# Design review of a minibinder against a phage protein

The target was a phage protein from Gammaproteobacteria, possibly a single domain of it.

Target sequence: MSLKIIIEDNIYSVDIPEDVTQNGETFFSKLDSDMDKGWQMSRQWVDKPDSLQRCQIVADRLADAISNENEMLTYLLAGYIVSRLPGVQEVHIDTEGEISETRFKSGQAQ

Starting binder, 65 residues: SDEEIRRIYREGFRPFVRRIRRKIAAGEPFELGFYTVSEDDIPLMEKVEEYILEKEIERRRREQQ

Computed backbone of the complex, before any changes:
Amino acid sequence: MSLKIIIEDNIYSVDIPEDVTQNGETFFSKLDSDMDKGWQMSRQWVDKPDSLQRCQIVADRLADAISNENEMLTYLLAGYIVSRLPGVQEVHIDTEGEISETRFKSGQAQ
Amino acid sequence: SDEEIRRIYREGFRPFVRRIRRKIAAGEPFELGFYTVSEDDIPLMEKVEEYILEKEIERRRREQQ
């Protein structure tokens, strides 16, 4: 399964192993639990992010993992996004500091 | 060669998981970026390590052609 990650003018393509999408739910649920404690989304604290907000938070952490060349975390976080957003093909991560500006694209929509 | 690349990669990454297990057994946190690793994460992480190894070997094979 592939996810295209656009960060500013850079494009990264991540081929997510099936083991992550098939066996990652325990890890993904731990991420959900961490985010349910509340998360600072740029200028606004969000007590319990909804499904889209969770994916935006994870995408922000994914951009950081890519920047730090953390391949392990990159695959795991990309796996989260494709598992929570079936059909997603692209994520456009906003680096101007607004987590809520991150957008996801599916194969049908654009 | 491919076998030498696999050995080098395995020697670097196999100790990585062993180090994680050692820290968890000692009651010390091991962090993967912002995420704190627990014992039940290890089987998934081993599979991802194998995938990373396979992708790196394939990349090097293409560069040699």
């Amino acid at each position: 399964m592939s996810l295209k990650i656009i960060i500013e003018d850079n494009i990264y393509s991540v081929d997510i192993p099936e083991d992550v999408t098939q066996n990652g739910e325990t890890f993904f649920s731990k991420l959900d639990s961490d985010m349910d404690k509340g998360w600072q989304m740029s200028r606004q604290w969000v007590d319990k992010p909804d499904s889209l907000q969770r994916c935006q938070i994870v995408a922000d952490r994914l951009a950081d993992a890519i920047s730090n060349e953390n391949e392990m975390l990159t695959y795991l976080l990309a796996g989260y996004i494709v598992s929570r957003l079936p059909g997603v093909q692209e994520v456009h991560i906003d680096t101007e500091g607004e987590i809520s500006e991150t957008r996801f694209k599916s194969g049908q929509a654009q | 060669s491919d076998e030498e690349i696999r050995r080098i990669y395995r020697e670097g990454f196999r100790p990585f998981v062993r180090r994680i297990r050692r820290k968890i057994a000692a009651g010390e946190p091991f962090e993967l970026g912002f995420y704190t690793v627990s014992e039940d994460d290890i089987p998934l992480m081993e599979k991802v390590e194998e995938y990373i190894l396979e992708k790196e070997i394939e990349r090097r094979r293409r560069e040699q052609q």

The site was mostly helical. The target offered a hydrophobic surface including F27, L31, M72, L73, Y75, L76 and L77, alongside charged residues such as D15, K30, D34 and R61. The binder met it with its second helix and the preceding loop.

All structures and changes in binding described here came from computation, not experiment. Each variant carried mutations in the binder and was compared with the reference, the best design up to that point.

## F34D/Y35H/I52M

In the starting binder, loop residue F34 lay against target L31, R61, L73 and L77, and Y35 against target F27, K30 and L31. I52, in the second helix, met target E71 and Y75. Predicted binding under F34D/Y35H/I52M was impaired.

The aspartate formed a salt bridge with target R61 but gave up the leucine contacts, and binder D40 lost its bridge to target K30. An ion pair probably could not repay the lost hydrophobic burial.

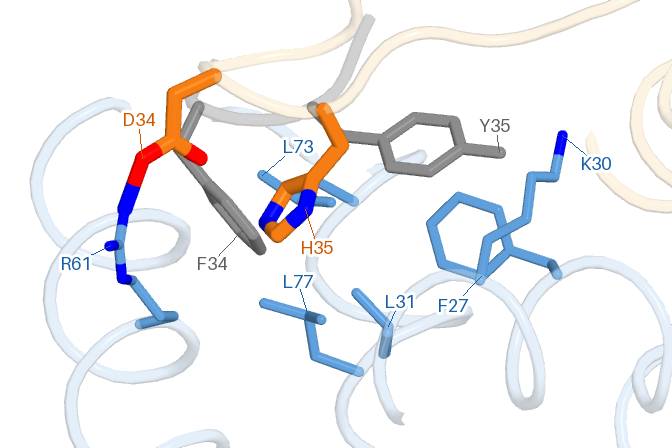
Y35H and F34D, with old side chains gray, new ones orange, and target F27, K30, L31, R61, L73 and L77 blue. The close-ups each come from a single predicted structure, whose polar contacts are dashed; the description keeps to bonds found in a majority of the models.

## Y35E/S38R/D41S

All three original residues engaged target K30: Y35 by packing, loop residue S38 by a hydrogen bond and helix residue D41 by a salt bridge. The computed effect on binding was a reduction.

Both of the binder's salt bridges to target K30 disappeared, and the glutamate sat near target D34. Lost attraction and added repulsion may both have contributed.

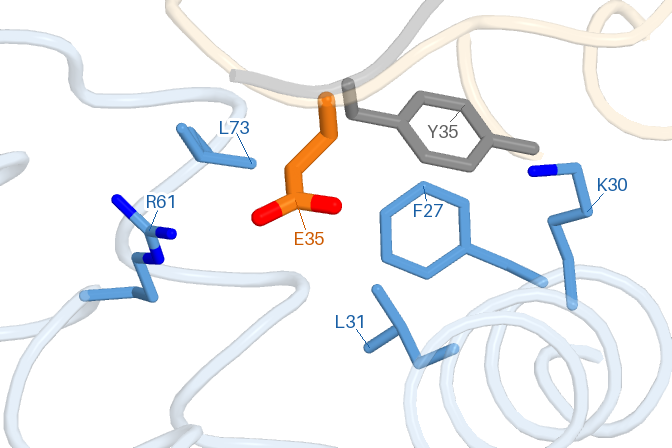
Y35E with target F27, K30, L31, R61 and L73.

## I5V/E31L/E49N

Binder I5, in the first helix, and E31, in the loop, had no stable target contacts, while E49 in the second helix rested on target M72. In the predictions, the change seemed to help greatly, and this variant became the reference.

The asparagine only grazed target M72, the other two positions stayed off the interface, and binder Y51 gained packing against target D15. These contacts do not explain so large a gain. Removing two negative charges may have eased repulsion from an acidic target.

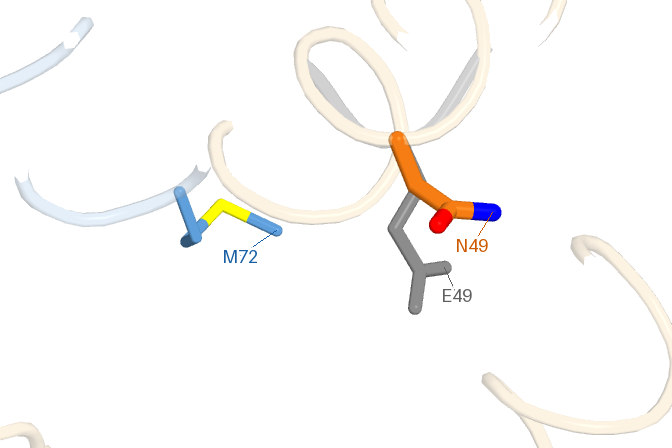
E49N beside target M72.

## F13Y/F34L/M45L

Binder F34 now sat among target L31, W39, R61, L73 and L77. F13, in the first helix, brushed target M72, and M45, in the second, packed against it. The variant was predicted to bind far less avidly than the reference.

Position 45 kept its contact and position 13 lost its own, while the leucine at 34 reached only target R61. It was probably too small to replace the ring.

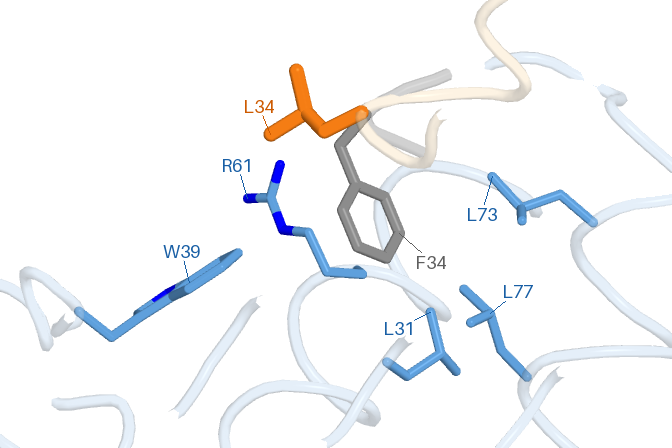
F34L with target L31, W39, R61, L73 and L77.

## F34E/S38W/D41I

These mutations replaced the binder's ring among the target leucines and two polar partners of target K30. Once they were introduced, the modelled interaction weakened sharply.

The glutamate paired with target R61, and binder Y35 moved toward the vacated leucines. The tryptophan only skimmed target K30, and the isoleucine lay on target F27. Losing ring packing and polar bonds together likely accounted for the decline.

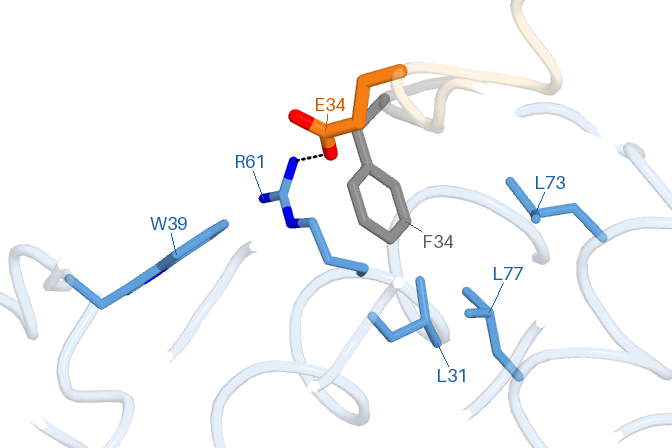
F34E with target L31, W39, R61, L73 and L77.

## Y9L/Y35W/L44I

Binder Y9, in the first helix, grazed target E71. Y35 packed against target F27, K30 and L31 and hydrogen-bonded to the lysine, while L44, in the second helix, met target V20, N23 and L76. Against the reference, predicted binding was judged far worse.

The tryptophan traded target K30 and L31 for L73 and L76, and the isoleucine traded target V20 for G24. Both were hydrophobic, so shape or the lost hydrogen bond may have mattered.

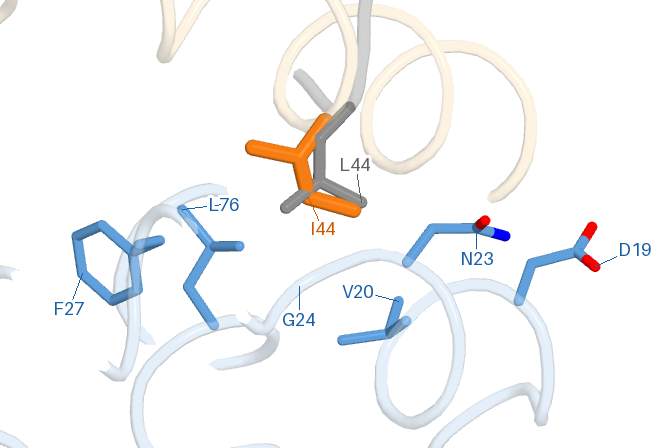
L44I with target V20, N23, G24 and L76.

## L32I/Y35L/D41N

Binder loop residue L32 covered target M72 and L73, while Y35 and D41 both bonded to target K30. Binding under L32I/Y35L/D41N was predicted to be impaired.

The isoleucine made only light contacts, the leucine spread across the hydrophobic surface, and the asparagine hydrogen-bonded to target T26. Binder positions 35, 38 and 41 all lost their bonds to target K30, which plausibly outweighed the new packing.

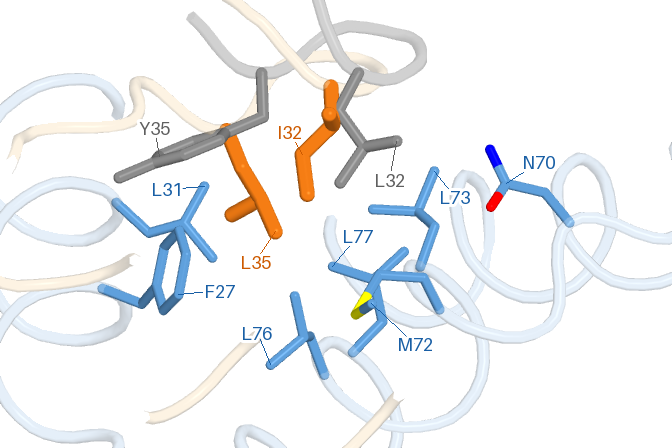
Y35L and L32I with target F27, L31, M72, L73, L76 and L77.

## F34D/M45F/I52M

Binder F34 occupied the leucine-rich patch, M45 touched target M72, and I52 met target E71 and Y75. The expected effect on binding, relative to the reference, was a reduction.

The new helix residues added contacts, phenylalanine with target L76 and methionine with target M72, but the aspartate again held only target R61. Extra helix packing apparently did not make up for the missing loop ring.

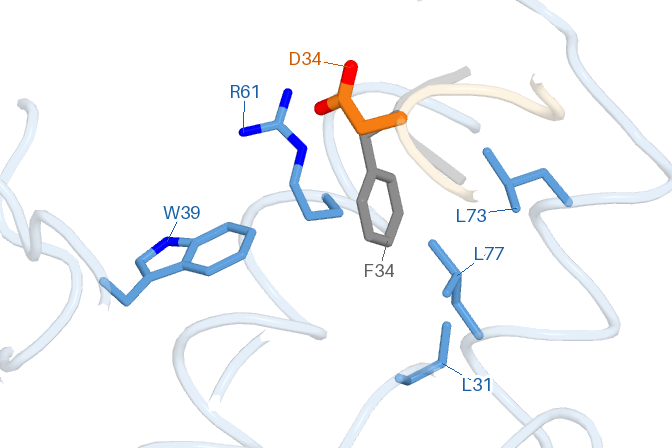
F34D with target L31, W39, R61, L73 and L77.

## L44W/Y51N/K55E

Along the binder's second helix, L44 met target V20, N23 and L76. Y51 lay on target D15, P17 and Y75 and hydrogen-bonded to the backbone of that aspartate, with which K55 formed a salt bridge. The change seemed to hurt predicted binding badly.

The variant could not be placed reliably, leaving no contacts to interpret. Crowding by tryptophan, loss of the tyrosine ring and repulsion from target D15 were all possible causes.

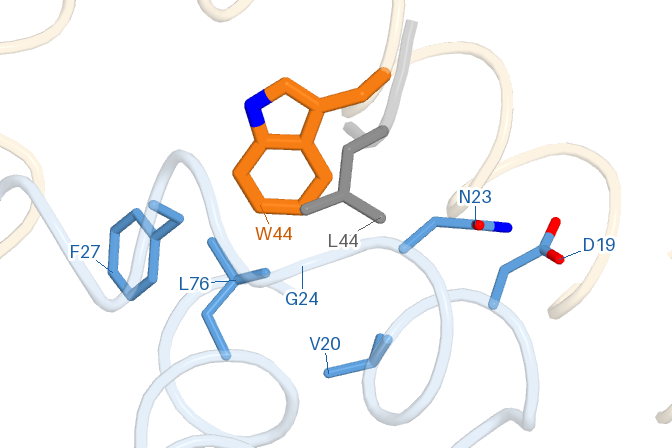
L44W with target V20, N23, F27 and L76.

## L32N/F34I/Y51F

Binder L32 and F34 shared target L73, and Y51 bonded to the backbone of target D15. The variant was expected to bind less avidly than the reference.

Both loop replacements left target L73, although binder F30 and L31 moved onto it. The phenylalanine at 51 kept the packing but lacked the hydroxyl for the hydrogen bond. Either the rearrangement or that loss could have been responsible.

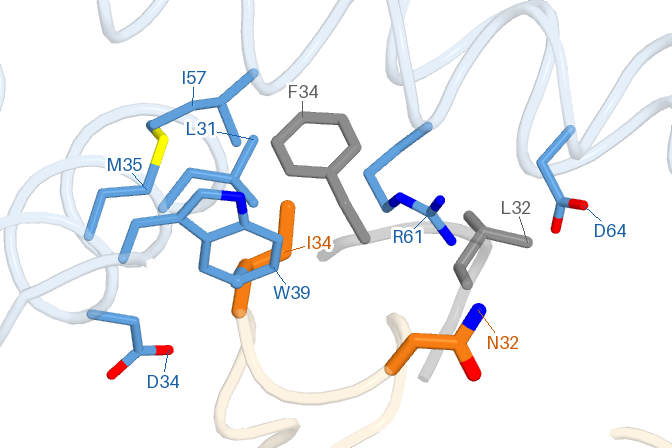
F34I and L32N, with the old binder laid onto the new pose, near target L31, W39, R61 and D64.

## Y9W/D41E/N49S

Binder D41 paired with target K30, while Y9 and N49 lightly touched target E71 and M72, respectively. With Y9W/D41E/N49S introduced, the computed interaction weakened greatly.

The glutamate kept the charge but not the salt bridge, the tryptophan found no steady partner, and the serine still brushed target M72. Side-chain length at 41 may matter, though these modest shifts do not fully explain the drop.

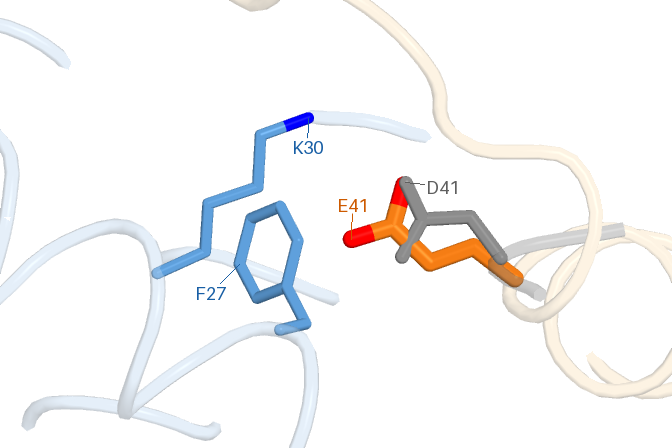
D41E beside target F27 and K30.

## L32Y/F34K/D41E

In the reference, L32 lay on target M72 and L73, F34 filled the patch beside target R61, and D41 bridged to target K30. The variant's modelled binding was judged much worse.

This time the glutamate kept the bridge, and the tyrosine added a hydrogen bond to target N70. The lysine was the likeliest cause, since it abandoned the leucines and put a positive charge next to target R61.

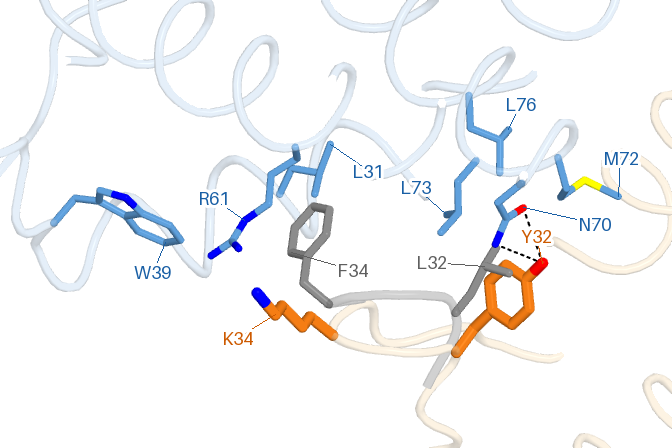
F34K and L32Y with target L31, W39, R61, N70, M72 and L73.

## S38W/V48F/K55Y

Binder S38 bonded to target K30, V48 in the second helix sat against target M72 and Y75, and K55 paired with target D15. Predicted binding under these mutations was severely impaired.

The phenylalanine lay instead on target V20, N23, G24 and L76. The binder shifted, and its F34 lost target L73 and L77, suggesting that the valine's space could not take a large ring.

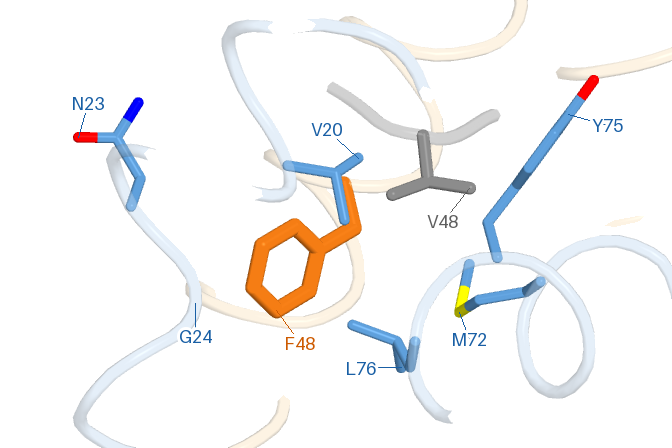
V48F with target V20, N23, G24, M72, Y75 and L76.

## S38A/L53M/K55M

Binder S38 and K55 made polar bonds to target K30 and D15, respectively, while L53 in the second helix had no lasting contact. The predicted effect on binding was an improvement, and the variant became the reference.

Both polar bonds were lost. The alanine grazed target K30, M55 brushed target Y75, M53 stayed clear, and binder L44 gained target F27. The contacts explain little here, though exposed polar bonds often contribute weakly because water competes for them.

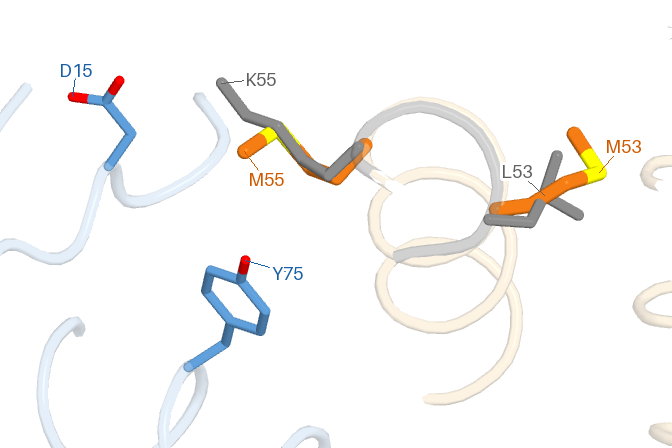
K55M and L53M with target D15 and Y75.

## L32A/F34L/K47E

Binder L32 and F34 covered target M72 and the leucine-rich patch, and K47, in the second helix, rested against target D19. By prediction, the change seemed to hurt considerably.

No dependable model of the complex emerged. Shrinking both loop residues probably removed packing, and the glutamate may have repelled target D19.

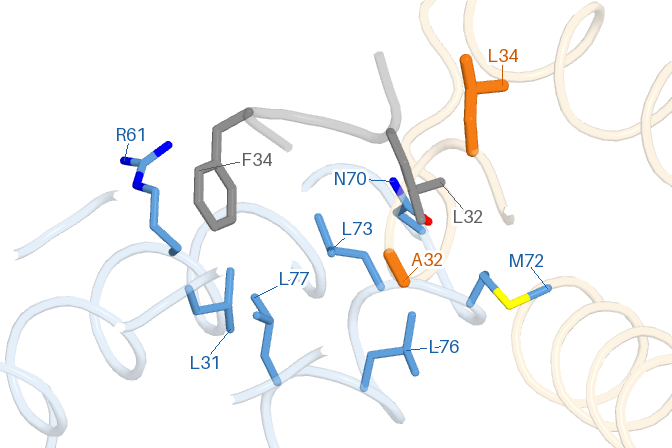
F34L and L32A, with the variant laid onto the earlier design's pose, near target L31, R61, M72, L73 and L77.

## F34Y/D41K/I52S

Binder F34 lay among the target leucines, D41 paired with target K30, and I52 packed against target E71 and Y75. The variant was predicted to bind much less avidly than the reference.

Its placement was uncertain, so any reason is conjecture. The mutations could have buried a hydroxyl, set a lysine against target K30 and stripped packing from the helix.

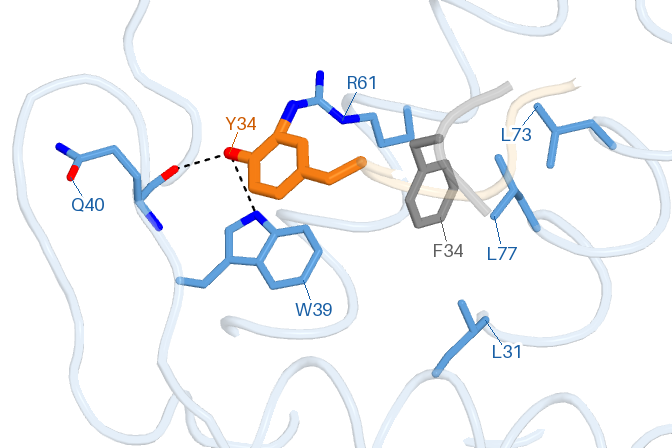
F34Y with target L31, W39, Q40, R61, L73 and L77.

## F34G/Y35F/Y51H

Binder F34 contacted target L31, W39, R61, L73 and L77, Y35 lay on target F27 and L31, and Y51 bonded to the backbone of target D15. Predicted binding was judged about equivalent, and the reference was retained.

The new phenylalanine at 35 took over much of the vacated patch, touching target L31, M35, W39, R61 and L77. Binder T36 gained hydrogen bonds to target D34, and the histidine preserved the contacts at 51. Glycine's flexibility may have let the loop supply a ring from the neighbouring position.

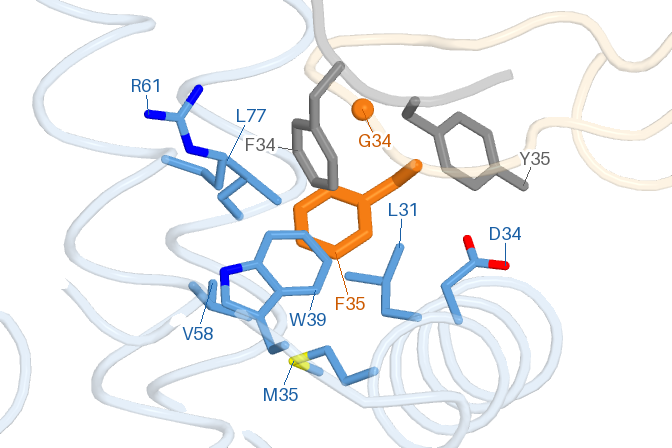
Y35F and F34G with target L31, D34, M35, W39, R61 and L77.

## F34H/D40W/I52V

Binder F34 filled the leucine-rich patch, D40 in the second helix bridged to target K30, and I52 met target E71 and Y75. Once these mutations were introduced, the predicted interaction weakened drastically.

The binding arrangement was too uncertain to read. A more polar ring at 34 and the removal of an acidic partner for target K30 were plausible causes.

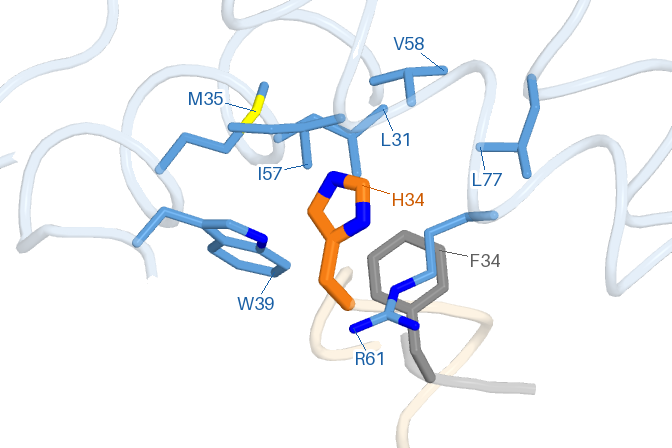
F34H with target L31, M35, W39, R61 and L77.

## The final design and what the target wants

The best design combined I5V/E31L/E49N with S38A/L53M/K55M. It was predicted to bind far better than the start, with a confidently modelled interface.

Final sequence: SDEEVRRIYREGFRPFVRRIRRKIAAGEPFLLGFYTVAEDDIPLMEKVNEYIMEMEIERRRREQQ

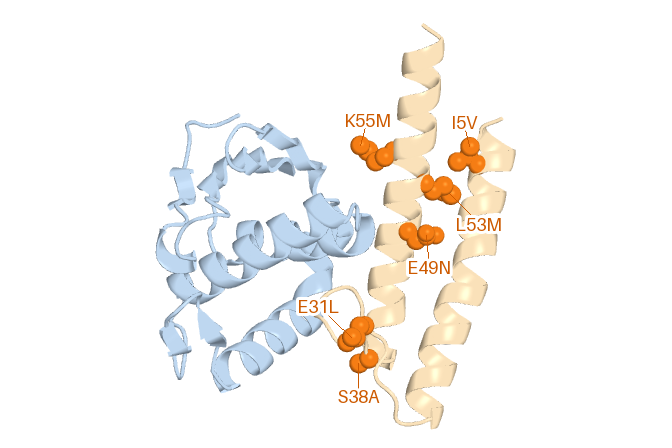
The final complex, with the target pale blue, the binder pale orange and side chains that differ from the start as orange spheres.

Because mutations always came in groups, preferences at single positions are inferences. In the binder's loop, the predictions favored a phenylalanine against target L31, W39, R61 and L77, normally from position 34, flanked by L32 and Y35. Variants with charged, aliphatic or polar aromatic residues at 34 all fared worse. Glycine was tolerated in a variant where phenylalanine at 35 filled in.

In the second helix, the predictions favored aspartates at 40 and 41 facing target K30, leucine at 44 against target V20, F27 and L76, and moderately sized hydrophobic residues at 45, 48 and 52 along target M72 and Y75. Position 51 suited a ring able to hydrogen-bond to the backbone of target D15, either tyrosine or histidine.

They disfavored large aromatics at 44 or 48, replacement of D41, and like charges near target K30, D34 or R61. Both gains came from leaving the central contacts intact while changing peripheral positions, in sets that replaced charged side chains with neutral ones.